An exposed phenylalanine projects from a helix of the target, a bacterial glutaredoxin arsenate reductase, with a second phenylalanine one turn away and proline-containing loops alongside. The binder facing this site is a 67-residue minibinder with two helices.

Target sequence: MIKVLFVCVHNSARSQMAEAFLNDLGKDYFIAESAGLEPGTINPLIVKVMAEVGYDLSQNTTNSVFDYFKEGRLYSIIVKVCDLENGQRCPIFPLAMNVLDWTFEDPADFTGTEEEQLEQARHLRYKIRENVIDLINTYKDSI

Starting binder: NNFPLFSKEEIRRQFREFKEITEDFFEEKYERLKKEGASEKALKEVLEEFEEIMKDINETEERVLNQ

In silico complex, binder last:
């Protein structure tokens, strides 16, 4: 099984969605986890749009990359999704075979009515899912 | 079982990158809390957390390099 870590600053939205999609769509080949530099709380907008497509993120916790490192966790692939968070850099774990950078909108920056923000979140959900499928097809036979 | 083979130079480069990002994060956190008026105790706790994490990183690097 190929181990993947999705990282961002707070582990509250994009990394959580990516983890959920990969663990579902790639379960035959991949085990996904997610963490952040400064764990926050799960974004309720993301909980709602993921529920629309059958994923319950309401019980998810956010996790610290430093705790995961201290526990001795290792990953073949690190996916950084925090490049959009005001230029802050995500840590990467040493000894990863591949480090990927994914550029996505930060849901904290969505504007408009609730319905307008939900549409932005659905578009983000779509883009993240497409990147997860591409990751699966690229790496499922590489180990 | 599927352990990648890295040169010692590549291992040092990867650990250096992780240490630098960690240093940058804790420096930014410390300065942010100081500007927000955090107590001397809270600021000391941030430094202690940083020192513990850096110790873990350095010890792990040493173990990997000596395998």
């Amino acid at each position: 099984m190929i181990k993947v870590l999705f990282v961002c600053v707070h582990n509250s939205a994009r990394s959580q969605m990516a983890e959920a999609f990969l663990n579902d769509l790639g379960k035959d080949y991949f085990i996904a986890e997610s963490a952040g530099l400064e764990p926050g709380t799960i974004n309720p907008l993301i909980v709602k749009v993921m529920a629309e497509v059958g994923y319950d993120l309401s019980q998810n916790t956010t996790n610290s990359v430093f705790d995961y490192f201290k526990e001795g966790r290792l990953y073949s692939i690190i996916v950084k999704v925090c490049d959009l968070e005001n230029g802050q850099r995500c840590p990467i774990f040493p000894l990863a075979m591949n480090v990927l950078d994914w550029t996505f909108e930060d849901p904290a920056d969505f504007t408009g009515t609730e319905e307008e923000q939900l549409e932005q979140a659905r578009h983000l959900r779509y883009k993240i899912r497409e990147n997860v499928i591409d990751l699966i097809n690229t790496y499922k036979d590489s180990i | 079982n599927n352990f990648p083979l890295f040169s010692k130079e590549e291992i040092r480069r990867q650990f250096r990158e992780f240490k630098e990002i960690t240093e940058d994060f804790f420096e930014e956190k410390y300065e942010r809390l100081k500007k927000e008026g955090a107590s001397e105790k809270a600021l000391k706790e941030v430094l202690e957390e940083f020192e513990e994490i850096m110790k873990d990183i350095n010890e792990t690097e040493e173990r990997v390099l000596n395998q």

All structures and binding effects here are predicted by computation, not measured.

## Variant 1: R32Q/I53W

Binder Arg32, on helix 1, forms a salt bridge with target Glu38, and binder Ile53, on helix 2, touches target Phe66. With R32Q/I53W included, the binder is predicted to fall far below the starting design, which remains the current lead. Trp53 reaches target Phe66 and Lys70, but the bridge disappears and binder Phe26 loses Phe66. Lost charge pairing or crowding could be responsible.

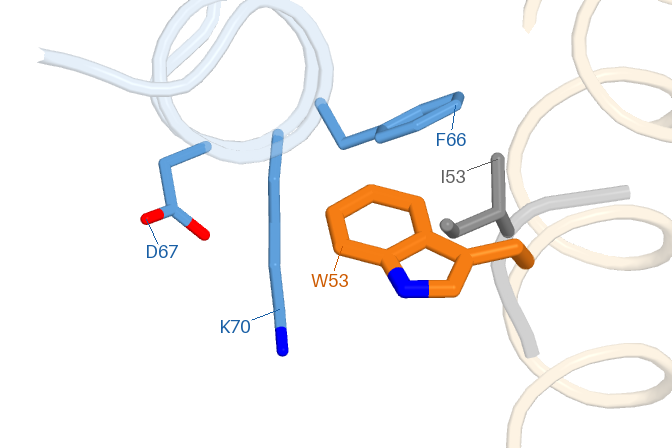
I53W beside target Phe66, Asp67 and Lys70, with the old side chain gray, the new one orange and target residues blue. Here and below, any dashes link polar atoms that lie close in one sampled model; the text counts only contacts that most of the models share.

## Variant 2: F6W/F15R

Phe6, in the binder's opening loop, touches target Leu95, while Phe15 on helix 1 meets target Phe69, Pro94 and Leu95. Predicted affinity for F6W/F15R is severely compromised. The pose changes: Trp6 lies against target Leu74, Tyr75 and Ser76, and Arg15 hydrogen-bonds to the Phe69 backbone. A charge probably suits this nonpolar patch poorly.

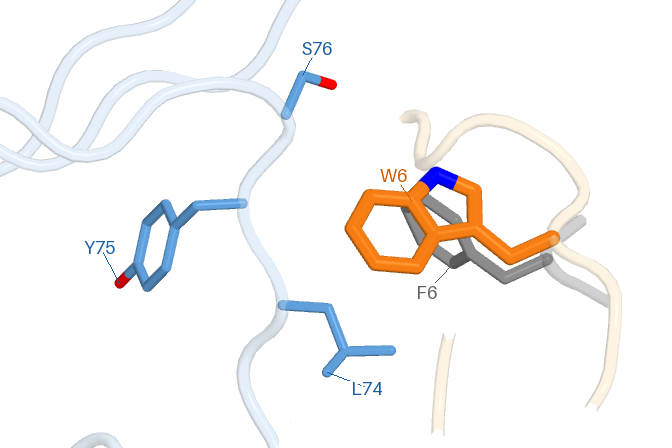
F6W near target Leu74, Tyr75 and Ser76, with the old binder laid onto the new pose.

## Variant 3: F15M/T60V

Binder Phe15 shares target Phe69 with Thr60 of binder helix 2. Relative to the current lead, F15M/T60V seems to favor complex formation in the model, and both edits are carried forward. Met15 keeps target Phe69 and Pro94, while Val60 touches Phe69 and Lys70. Flexible methionine and nonpolar valine may fit better around the ring, though their contributions cannot be separated.

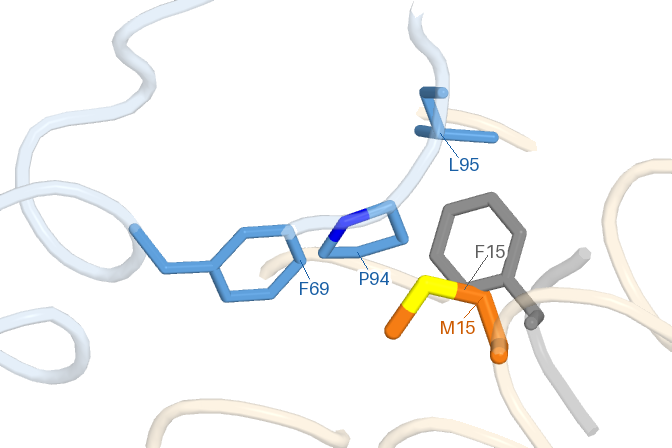
F15M with target Phe69, Pro94 and Leu95.

## Variant 4: E27R/I53V

Binder Glu27 has no steady partner, and Ile53 touches target Phe66. E27R/I53V yields a binder predicted to be about equivalent to the current lead, and is not kept. Arg27 remains free and Val53 still reaches Phe66, so a smaller branched side chain appears sufficient.

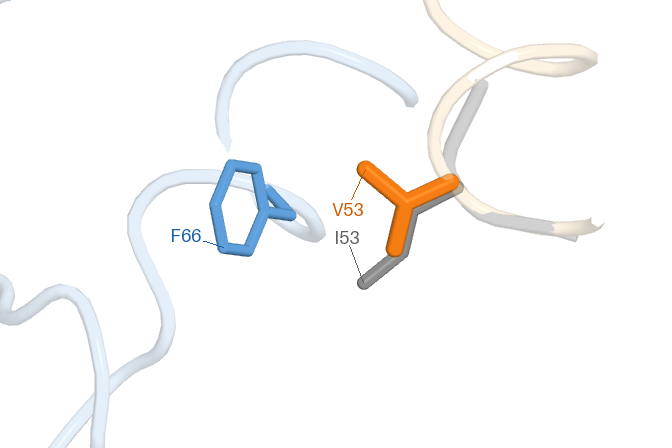
I53V beside target Phe66.

## Variant 5: F3Y/T22V/D24K/F26Y

Binder Phe3 touches target Leu74 and Leu95. On binder helix 1, Thr22 and Phe26 meet target Phe66, and Asp24 pairs with target Arg89. With these four edits, the binder is expected to underperform the current lead. Val22 and Tyr26 keep Phe66, but Tyr3 loses Leu95, and Lys24 puts a positive charge beside Arg89. Repulsion is a plausible contributor.

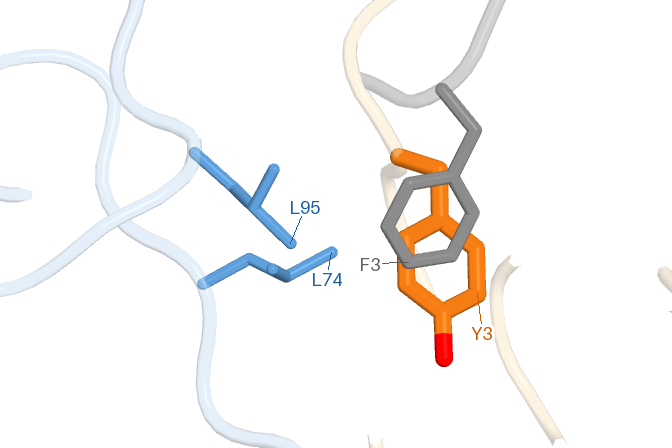
F3Y with target Leu74 and Leu95.

## Variant 6: F25N/I53M

Phe25, on binder helix 1, spans target Leu37, Glu38 and Phe66, the last shared with binder Ile53. Computed affinity for F25N/I53M drops sharply. Asn25 keeps Phe66 and hydrogen-bonds to target Arg89, while Met53 spreads over target Phe66, Phe69 and Lys70. These gains may not repay the loss of the ring, or methionine may itself fit poorly.

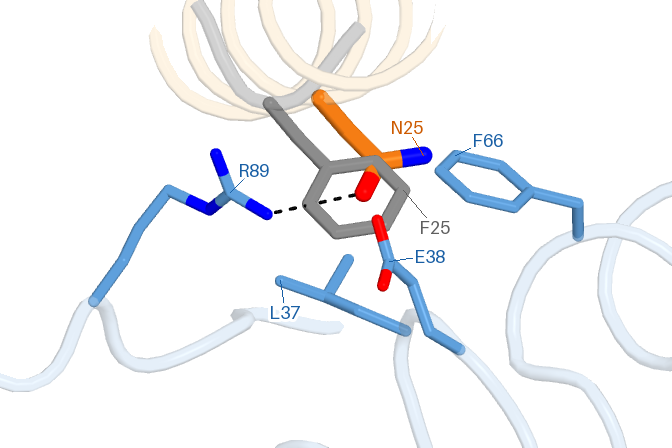
F25N with target Leu37, Glu38, Phe66 and Arg89.

## Variant 7: M15I/F18Y/T22Q/R32Y

Binder Phe18 nestles among target Val65, Phe66, Phe69, Ile92 and Pro94. Binder Met15 shares Phe69 and Pro94, Thr22 touches Phe66, and Arg32 pairs with target Glu38. Together the edits are predicted to strongly disfavor complex formation. No reliable pose emerges, so contacts cannot explain the result, although burying polar groups is generally costly.

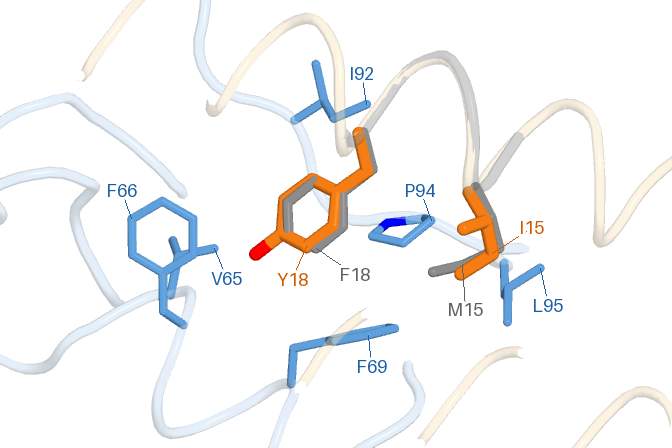
F18Y and M15I laid onto the earlier design's pose, with target Val65, Phe66, Phe69, Ile92, Pro94 and Leu95.

## Variant 8: E17D/F18M/F25W/V64A

Binder Glu17 touches target Ile92, Val64 touches target Leu95, and the Phe18 and Phe25 rings share target Phe66. Editing all four yields a much looser binder in the prediction. Asp17 and Ala64 lose contact, Met18 gives up target Val65 and Ile92, and Trp25 trades Phe66 for target Val9. Packing seems to thin in several places at once.

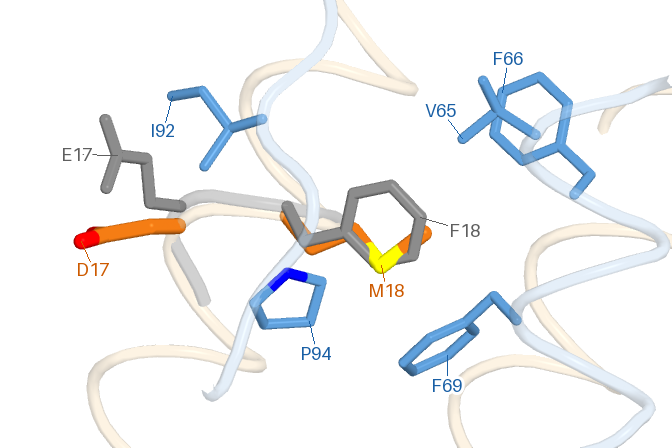
F18M and E17D with target Val65, Phe66, Phe69, Ile92 and Pro94.

## Variant 9: E17K/E20L

Binder Glu17 rests on target Ile92, and Glu20 only grazes target Arg89. With E17K/E20L, the binder is expected to track the current lead closely, and the lead stays. Leu20 has no steady contact, while Lys17 keeps Ile92, suggesting that length matters more than charge at position 17.

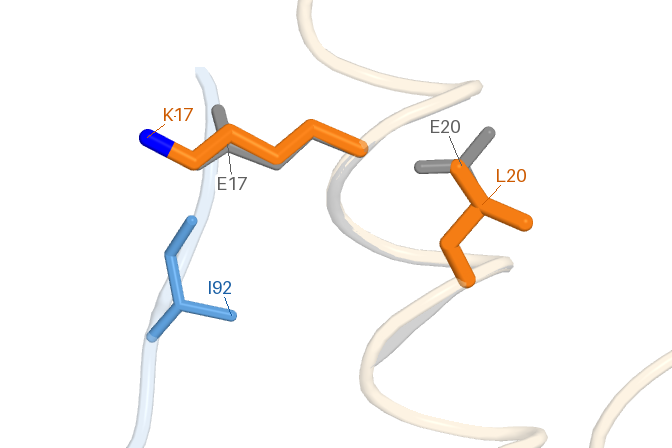
E17K and E20L with target Ile92.

## Variant 10: F25A/R63Q

Binder Phe25 covers target Leu37, Glu38 and Phe66, whereas Arg63 just brushes target Lys70. Modelled affinity for F25A/R63Q is compromised. Neither new residue holds a contact. The missing ring is the likelier cause, since it covered far more of the target.

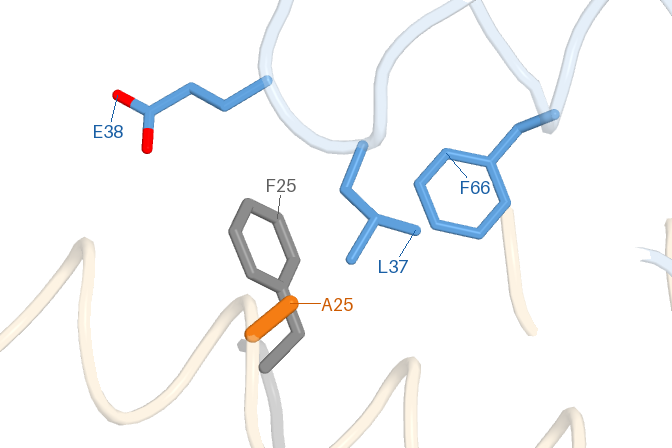
F25A with target Leu37, Glu38 and Phe66.

## Variant 11: I21N/V60I

Ile21, on binder helix 1, touches target Arg89 and Ile92, and Val60 meets target Phe69 and Lys70. I21N/V60I seems to leave predicted complex formation essentially unaffected, and is not kept. Ile60 retains both partners. Asn21 keeps Ile92 and hydrogen-bonds to the backbone of target Cys90, perhaps offsetting lost packing.

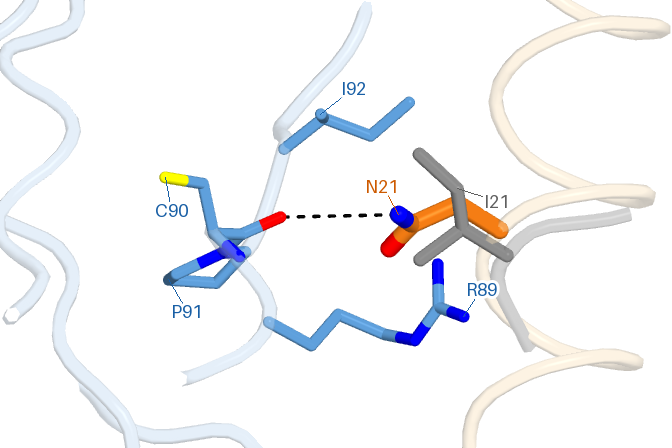
I21N with target Arg89, Cys90, Pro91 and Ile92.

## Variant 12: I21F/K35R

Binder Ile21 lies against target Arg89 and Ile92, while binder Lys35 has no steady partner. I21F/K35R yields a tighter predicted binder, which becomes the current lead. Phe21 adds target Leu37, Cys90 and Pro91, although binder Asp24 loses its bridge to Arg89. Arg35 remains free, so the ring's broader coverage is the likely, but not isolated, cause.

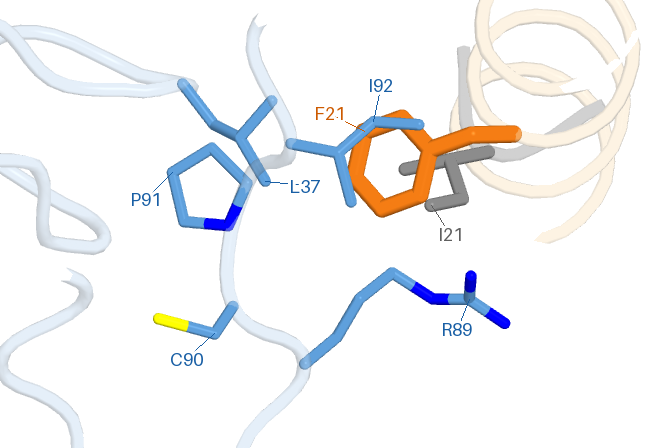
I21F with target Leu37, Arg89, Cys90, Pro91 and Ile92.

## Variant 13: N2L/E36Q

Neither Asn2 in the binder's loop nor Glu36 on helix 1 steadily touches the target. With N2L/E36Q, predicted binding stays close to that of the current lead, which is retained. The new residues also find no partner, which probably explains the similarity.

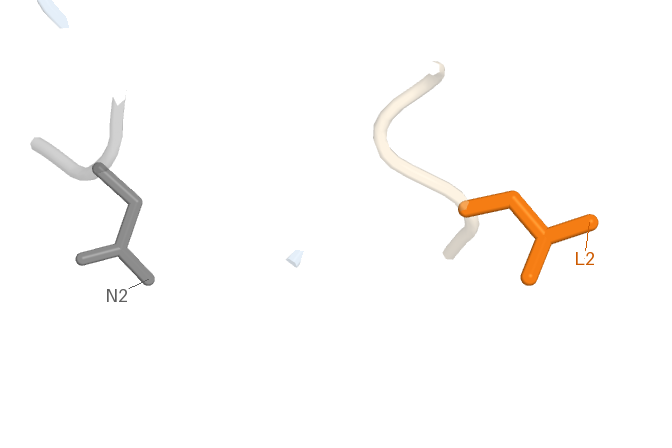
N2L, with the old binder laid onto the new pose and no target residue near enough to draw.

## Variant 14: M15F/F25I/E28D/V60I

Binder Met15 and Val60 share target Phe69, Glu28 pairs with target Arg89, and Phe25 covers target Leu37, Glu38, Phe66 and Arg89. Predicted affinity for this set is greatly compromised. Asp28 and Ile60 preserve their contacts, but Ile25 keeps only Leu37, and Phe15 exchanges target Pro94 for Leu95. Shorter reach at position 25 probably contributes, as may the return to Phe15.

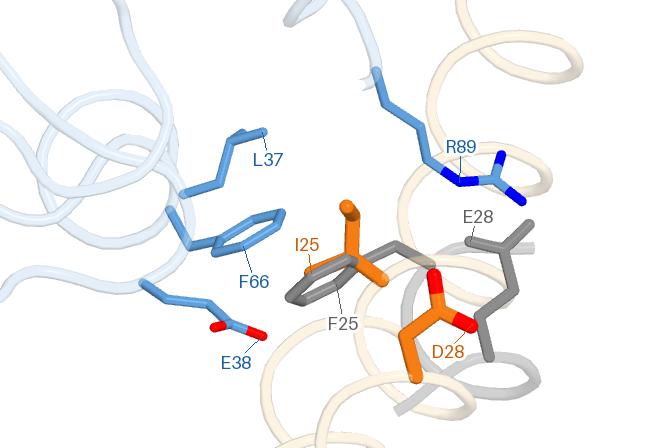
F25I and E28D with target Leu37, Glu38, Phe66 and Arg89.

## Variant 15: N2L/F3V/E51R/V64Y

Binder Phe3 touches target Leu74, and Val64, late in helix 2, touches target Leu95. Binder Asn2 and Glu51 lack steady partners. The four edits seem to favor complex formation in the model, and all enter the current lead. Tyr64 spans Leu74 and Leu95, Leu2 meets target Leu74 and Tyr75, Val3 skims Leu74, and Arg51 stays free. Better coverage of this patch may explain the gain. Leu2 made no steady contact in variant 13, so its role appears to depend on the accompanying edits.

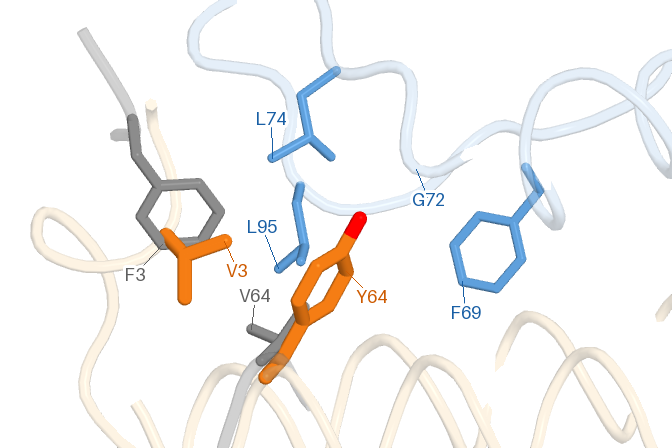
V64Y and F3V with target Phe69, Gly72, Leu74 and Leu95.

## Variant 16: L5V/R32K/I53M/D56Y

Binder Leu5 touches target Met97 and Ile53 touches target Phe66, while binder Arg32 and Asp56 pair with target Glu38 and Lys70, respectively. These edits yield a far looser binder by prediction. Val5 and Lys32 lose contact, Tyr56 meets Lys70 without a salt bridge, and Met53 extends to target Phe69 and Lys70. The two broken bridges likely matter, possibly along with crowding by methionine.

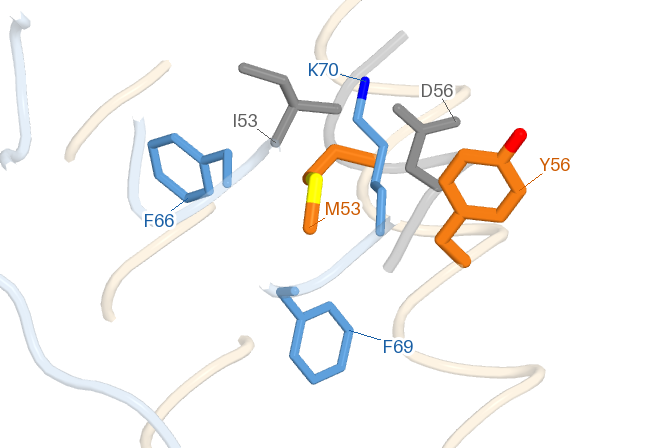
I53M and D56Y with target Phe66, Phe69 and Lys70.

## The final design

The best design overall is variant 15, carrying N2L/F3V/F15M/I21F/K35R/E51R/T60V/V64Y. It is predicted to bind far better than the start, through a confidently modelled interface.

Final binder: NLVPLFSKEEIRRQMREFKEFTEDFFEEKYERLKREGASEKALKEVLEEFREIMKDINEVEERYLNQ

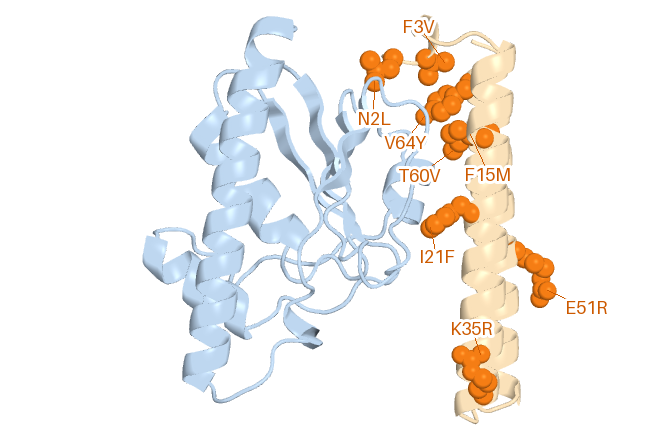
The final complex, with the target pale blue, the binder pale orange and side chains that differ from the start as orange spheres.

The predictions favor an aromatic row on binder helix 1: Phe18 against target Phe66, Phe69, Ile92 and Pro94, Phe21 along the target loop from Arg89 to Ile92, and Phe25 across target Leu37, Glu38 and Phe66. Moderate nonpolar side chains, binder Met15, Val60 and Ile53 or Val53, surround the target's two rings, while binder Leu2, Phe6 and Tyr64 cover the patch around target Leu74 and Leu95. At the rim they favor complementary charges, with binder Glu28, Arg32 and Asp56 facing target Arg89, Glu38 and Lys70, respectively.

The predictions disfavor replacing binder Phe18, Phe25 or Arg32, placing a positive charge at position 15 or 24, and putting tryptophan or methionine at 53, though each of these lessons is inferred from edits made in combination.